Fitting a minibinder to an SRPBCC family protein from Myxococcia

This site combines a hydrophobic patch, formed by a helix, strands and loops, with a rim of charged side chains and exposed backbone. A binder has to cover the nonpolar surface without crowding it or leaving polar groups unpartnered. The structures and binding outcomes described here all come from computation, not from measurement.

Target sequence: MEITISENFQVSADSIWNLLRDFGGLLKWNSGSIESVTVDGEGLGAVRTIGLPGGAILQEKLEAFDDSGRSFSYSFTGKLLLPFENYLATMTVIPTEEESCKVRWESTFDPGPLSEAQAKETIEGVYRSGLSDLRKAAEG

Starting binder sequence: EEARRKAAAALFYALIEVSQELQELVAQGMDPDEAVEKVYKELEKFNDEDKKEIIKIVLEYLRKRLEASQ

Predicted complex (target, then binder):
Amino acid sequence: MEITISENFQVSADSIWNLLRDFGGLLKWNSGSIESVTVDGEGLGAVRTIGLPGGAILQEKLEAFDDSGRSFSYSFTGKLLLPFENYLATMTVIPTEEESCKVRWESTFDPGPLSEAQAKETIEGVYRSGLSDLRKAAEG
Amino acid sequence: EEARRKAAAALFYALIEVSQELQELVAQGMDPDEAVEKVYKELEKFNDEDKKEIIKIVLEYLRKRLEASQ
């Protein structure tokens, strides 16, 4: 199944991209639901390990990076304890005017035992919550 | 709005936490039914219907992975 959401921001595309392009710097913007981030490696194939409040971890691997196009893609890897199989997500920053841009967050995955409605609600909620954090970091 | 976004995101993270904890408890030798009961009690943020649904989803996922490894 596929998810796509987009939100408009009243800051330049470069301002947003500078936050997103640092794969290991996730806490600088997406801090609301995670406690820690460490990264192993650099560039394609780097894995960020995200610590959750309950002590569980989520590992994400950098699958694609296009600095001039302001886009990157990531997958779930390692100790995958999620029902969302074959997960591949892409974030893209699209300039609209000099001091505005659109951020698109999209993914493909198998919902596993979730209905498509449950999976859509959950993943869109994660993305909207993350974009709310991004807005606070970029505009605050 | 913000409360709805946070509630939806909380399900995502609860699935991770429940899946990892169930597997760890059983790996440590806990009876699977006892492990489910322990995790159920720890999901205090959710009402009883949501707790049951979260655990059901995780158990179905774990069952599917065992079948795929055969």

The 70-residue binder meets the target through helices 1 and 3. Each step makes replacements in the parent sequence, the best binder so far, and is compared with it.

Step 1. With Phe12→Asn and Ser19→Phe, the binder is predicted to bind far more weakly, and the parent sequence stays. Phe12, on helix 1, lies among target Leu58, Phe76, Leu82, Phe84, Ile123 and Val126, while Ser19 hydrogen-bonds to the target's Leu81 backbone. The variant has no reliable placement. Losing either the hydrophobic anchor or the hydroxyl could be responsible.

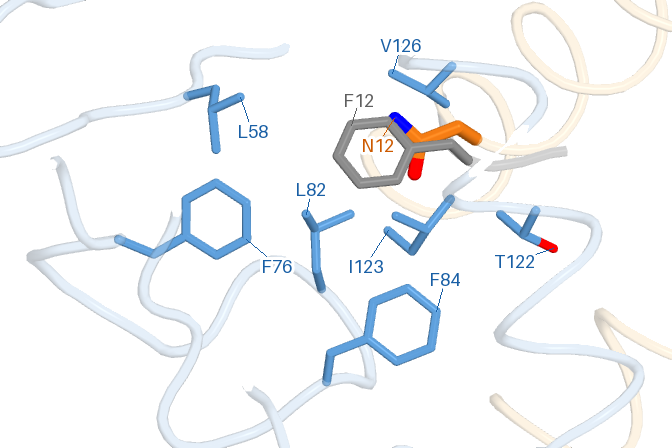
Phe12→Asn near target Leu58, Phe76 and Val126, with the old side chain gray, the new one orange and target residues blue. Here and below, any dashes link polar atoms that lie close in one sampled model; the description keeps to bonds found in a majority of the models.

Step 2. Ala8→Gly and Gln23→Lys are predicted to improve binding and are carried forward. Ala8 rests on target Glu121, which glycine only grazes. Further along helix 1, Lys23 keeps the contact with target Leu81 and also reaches Lys79, hydrogen-bonding to its backbone. Either the longer reach or the reduced bulk may help.

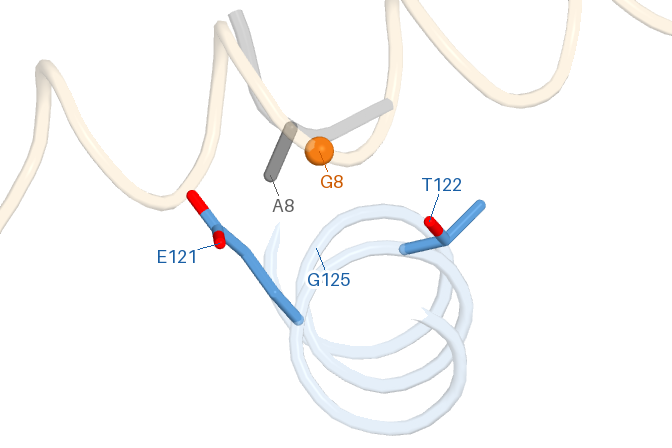
Ala8→Gly beside target Glu121, Thr122 and Gly125.

Step 3. Gly8→Leu, Arg65→Asp and Leu66→Met give a design predicted to bind much worse, so none is kept. No dependable complex emerges. Leucine may crowd the target helix next to position 8. On helix 3, aspartate would turn Arg65's salt bridge with target Glu85 into repulsion, while methionine alters a contact with target Leu81.

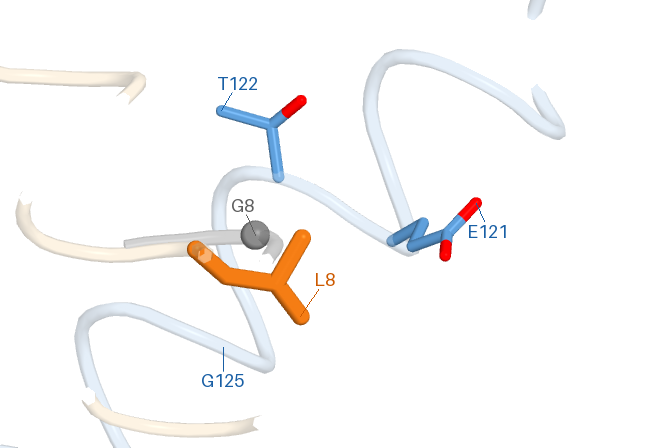
Gly8→Leu beside target Glu121, Thr122 and Gly125.

Step 4. After Ala9→Gly and Leu66→Phe, the design is predicted to bind more weakly and is dropped. Both alanine and glycine merely brush target Val126, but Phe66 loses leucine's contact with target Leu81. Another glycine may also loosen helix 1.

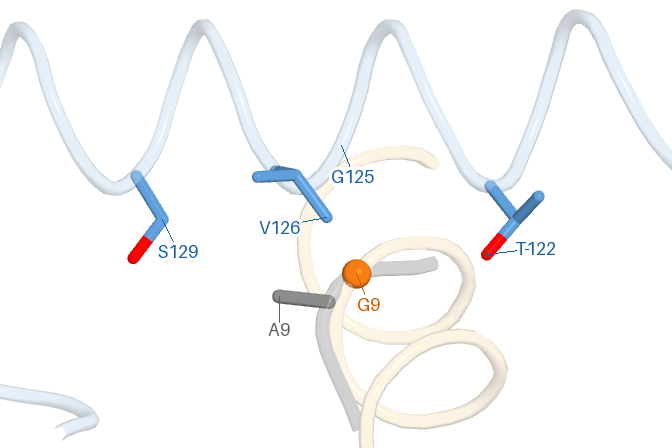
Ala9→Gly near target Gly125, Val126 and Ser129.

Step 5. Phe12→Val with Leu66→Ile is predicted to bind far worse, leaving the parent sequence in place. The model finds no convincing placement. Valine is hydrophobic but probably too short to span target Leu58, Phe76 and Val126 as the ring does. Isoleucine, replacing a contact with target Leu81, may share the blame.

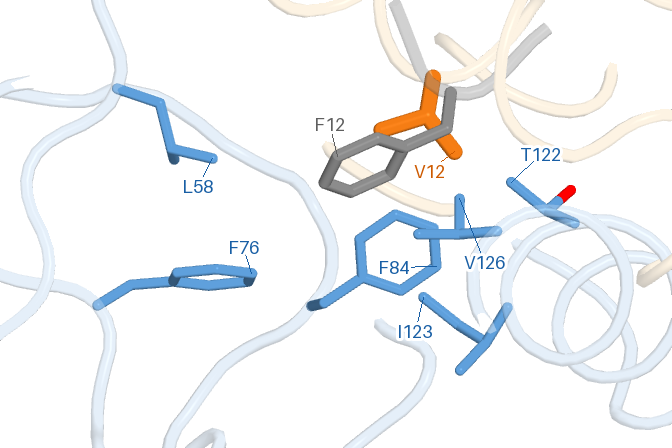
Phe12→Val laid onto the earlier design's pose, among target Leu58, Phe76 and Val126.

Step 6. The variant carrying Ala9→Arg, Leu15→Met and Ile57→Leu is predicted to bind more tightly and becomes the parent sequence. Where alanine hardly reaches, Arg9 lies along target Val126 and Ser129 and pairs with Asp133. Met15 retains target Phe84 and adds Thr122, while Leu57 draws back from target Pro113 and Leu114. The long, flexible helix 1 side chains plausibly outweigh that loss.

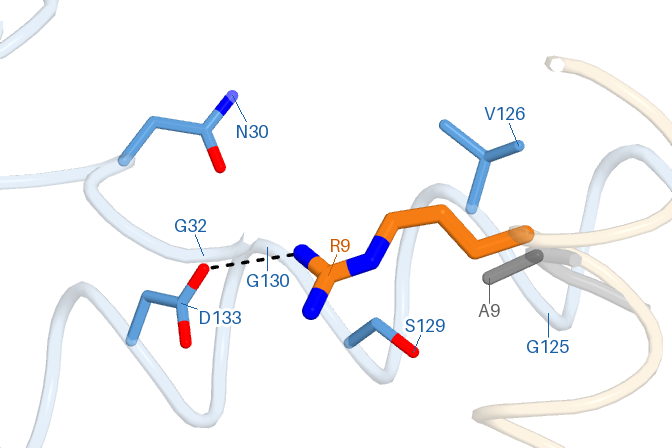
Ala9→Arg near target Val126, Ser129 and Asp133.

Step 7. Tyr13→Asp and Tyr61→Arg are predicted to weaken binding, and both are discarded. Asp13 largely gives up tyrosine's packing against target Ser33 and Leu52. Arg61 forms a salt bridge with target Glu85 but leaves Pro83. The new charge pair apparently cannot offset the lost ring contacts.

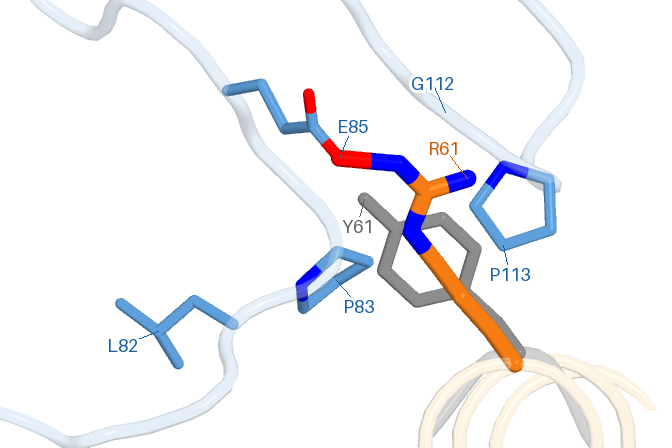
Tyr61→Arg near target Pro83, Glu85 and Pro113.

Step 8. Together, Arg5→Gln, Tyr13→Ser and Ile16→Tyr are predicted to bind much more weakly and are not retained. Gln5 stays against target Arg128 but loses a backbone hydrogen bond to Ser129, and Ser13 makes no lasting contact. Tyr16 adds target Ile57 and Leu82 to isoleucine's neighbours Leu52, Leu58 and Leu80, yet its bulk may seat the helix poorly.

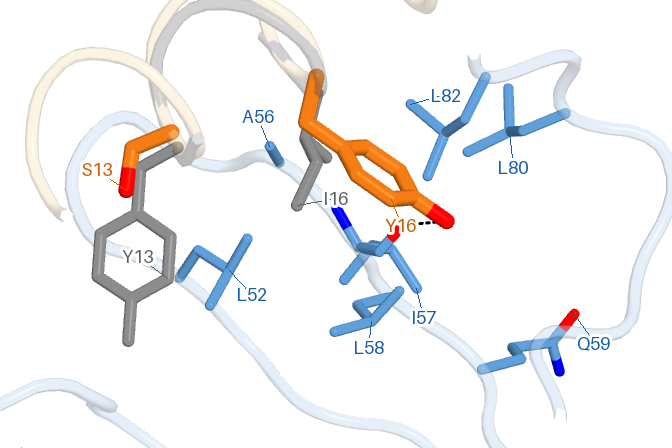
Ile16→Tyr and Tyr13→Ser, with target Leu52, Leu58 and Leu80.

Step 9. With Ile16→His and Leu57→Val, the binder is predicted to bind worse, so the parent sequence stands. His16 sets a polar ring among target Leu52, Leu58 and Leu82, which probably carries a desolvation cost. Val57 rests more firmly than leucine on target Pro113.

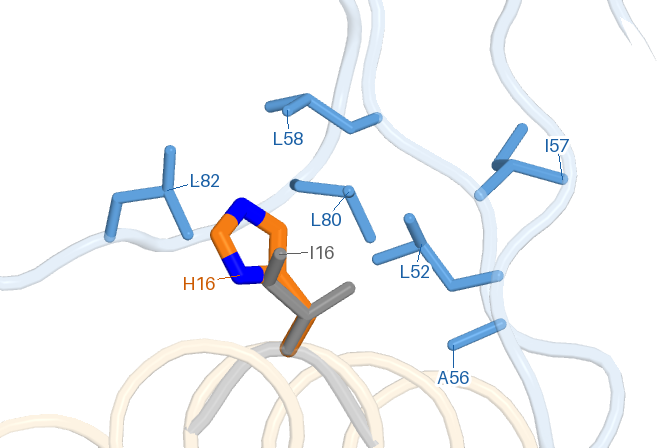
Ile16→His among target Leu52, Leu58 and Leu82.

Step 10. Ile16→Ala and Ile54→Leu yield a new parent sequence, predicted to bind better. Alanine only skims the target leucines, and Leu54 on helix 3 adds target Leu114 to the Gln118 contact. Phe12 gains target Leu82, while Arg9 trades its salt bridge for the target's Gly32 backbone. Along with the tyrosine and histidine results, this suggests that a small residue at 16 lets helix 1 settle, though Leu54 may contribute.

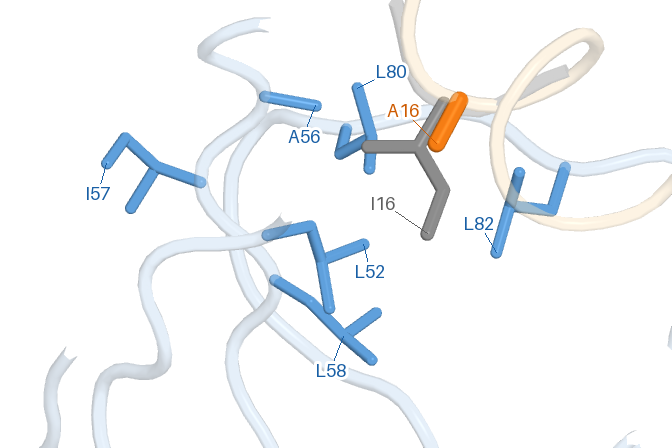
Ile16→Ala near target Leu52, Leu80 and Leu82.

Step 11. The pair Arg5→Asp and Leu62→Phe is predicted to bind more tightly and is adopted. Asp5 keeps the contact with target Arg128, now with a complementary charge, though no salt bridge appears. Leu62 touches only target Leu81, whereas Phe62 spreads across the loop from Leu80 to Pro83. Both changes are plausible sources of the gain.

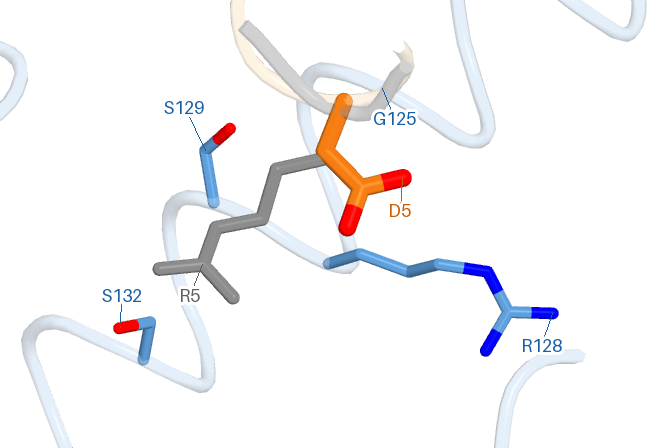
Arg5→Asp near target Arg128, Ser129 and Ser132.

Step 12. Glu1→Ser, Ser19→Thr, Gln20→Met and Leu43→Phe are predicted to improve binding, and all enter the parent sequence. Thr19 preserves the hydrogen bond to the target's Leu81 backbone. Met20 exchanges glutamine's backbone hydrogen bonds for packing across target Gly55, Ala56 and Leu81. Positions 1 and 43 stay off the target. Extra nonpolar cover may help, but the contacts do not settle the cause.

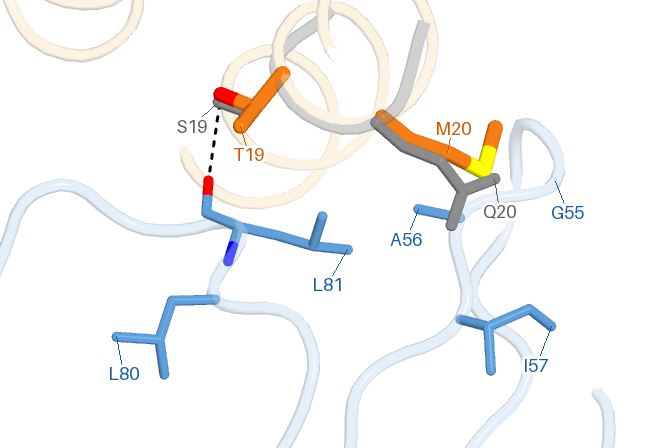
Gln20→Met and Ser19→Thr beside target Gly55, Ala56 and Leu81.

Step 13. With Glu17→Leu and Val58→Thr, the design is predicted to bind worse and is set aside. Position 17 still meets target Gly54, and position 58 still meets target Pro83. Threonine's hydroxyl may suit the nonpolar proline ring less well than valine's methyl.

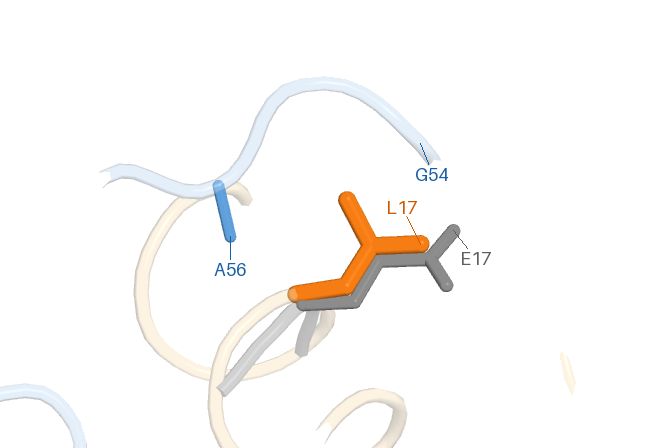
Glu17→Leu beside target Gly54 and Ala56.

Step 14. Tyr13→Asn and Lys52→Ser leave predicted binding about the same, and the parent sequence is retained. Asn13 loses the hydrogen bond to the target's Ser33 backbone and most packing on Leu52 and Pro53. Binder position 52 stays clear of the target. Tyrosine's contacts seem dispensable here.

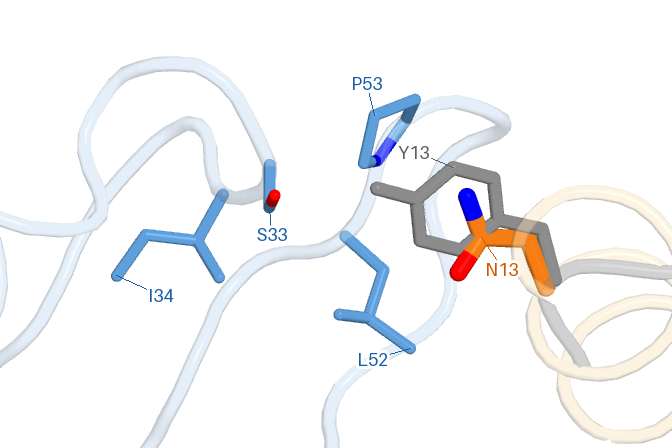
Tyr13→Asn near target Ser33, Leu52 and Pro53.

Step 15. Combining Tyr13→Asn, Glu17→Leu and Asp50→Lys makes little predicted difference, so none is adopted. Asn13 again withdraws, and Leu17 remains on target Gly54. Unlike aspartate, Lys50 on helix 3 forms a salt bridge with target Glu121, without net benefit.

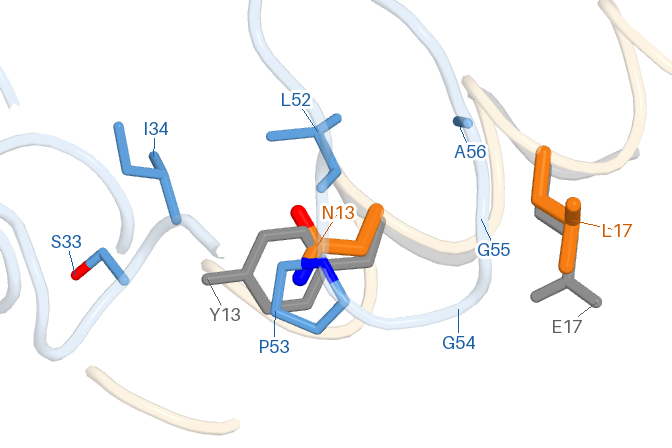
Tyr13→Asn and Glu17→Leu near target Leu52, Pro53 and Gly54.

Step 16. Glu17→Leu with Asp50→Lys is predicted to bind about as well as the parent sequence, which stays. Leu17 now only grazes target Gly54, and Lys50 again pairs with target Glu121. Matching step 15 with Tyr13 intact confirms that asparagine costs little in the model. Thr58 becomes the likelier culprit in step 13, unless Lys50 masks a cost of Leu17.

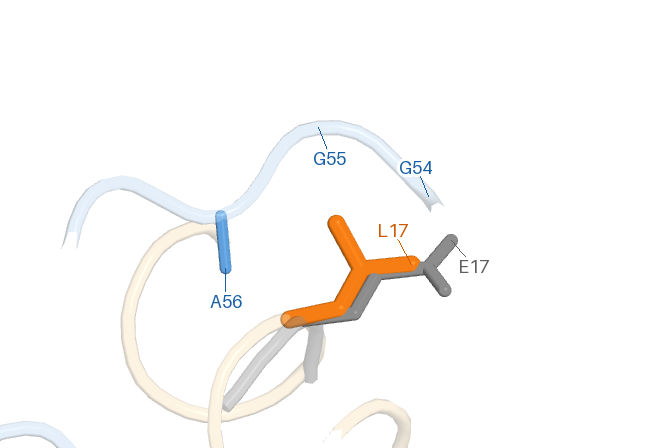
Glu17→Leu near target Gly54, Gly55 and Ala56.

The best design overall comes from step 12. It is predicted to bind far better than the start, with a confidently modelled interface.

Final binder sequence: SEARDKAGRALFYAMAEVTMELKELVAQGMDPDEAVEKVYKEFEKFNDEDKKELIKLVLEYFRKRLEASQ

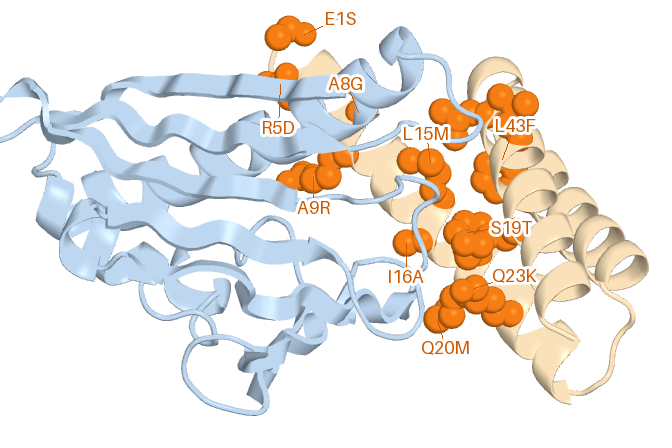
The final complex, with the target pale blue, the binder pale orange and side chains that differ from the start as orange spheres.

Since replacements come in groups, most preferences remain inferences. The predictions favor a large aromatic at binder position 12 in the hydrophobic patch, supported by methionine at 15 and small residues at 8 and 16. Along the target loop from Lys79 to Glu85, they favor a small hydroxyl at binder position 19, methionine at 20, lysine at 23, valine at 58, aromatics at 61 and 62, and arginine at 65. Binder Asp5 and Arg9 suit the rim near target Arg128 and Ser129, and binder Leu54 covers target Leu114. Positions 13 and 17 appear more forgiving. The predictions argue against shrinking Phe12, adding bulk at 8 or 19, placing polar rings at 16, or facing target Glu85 with an acid. An added salt bridge does not by itself ensure tighter predicted binding.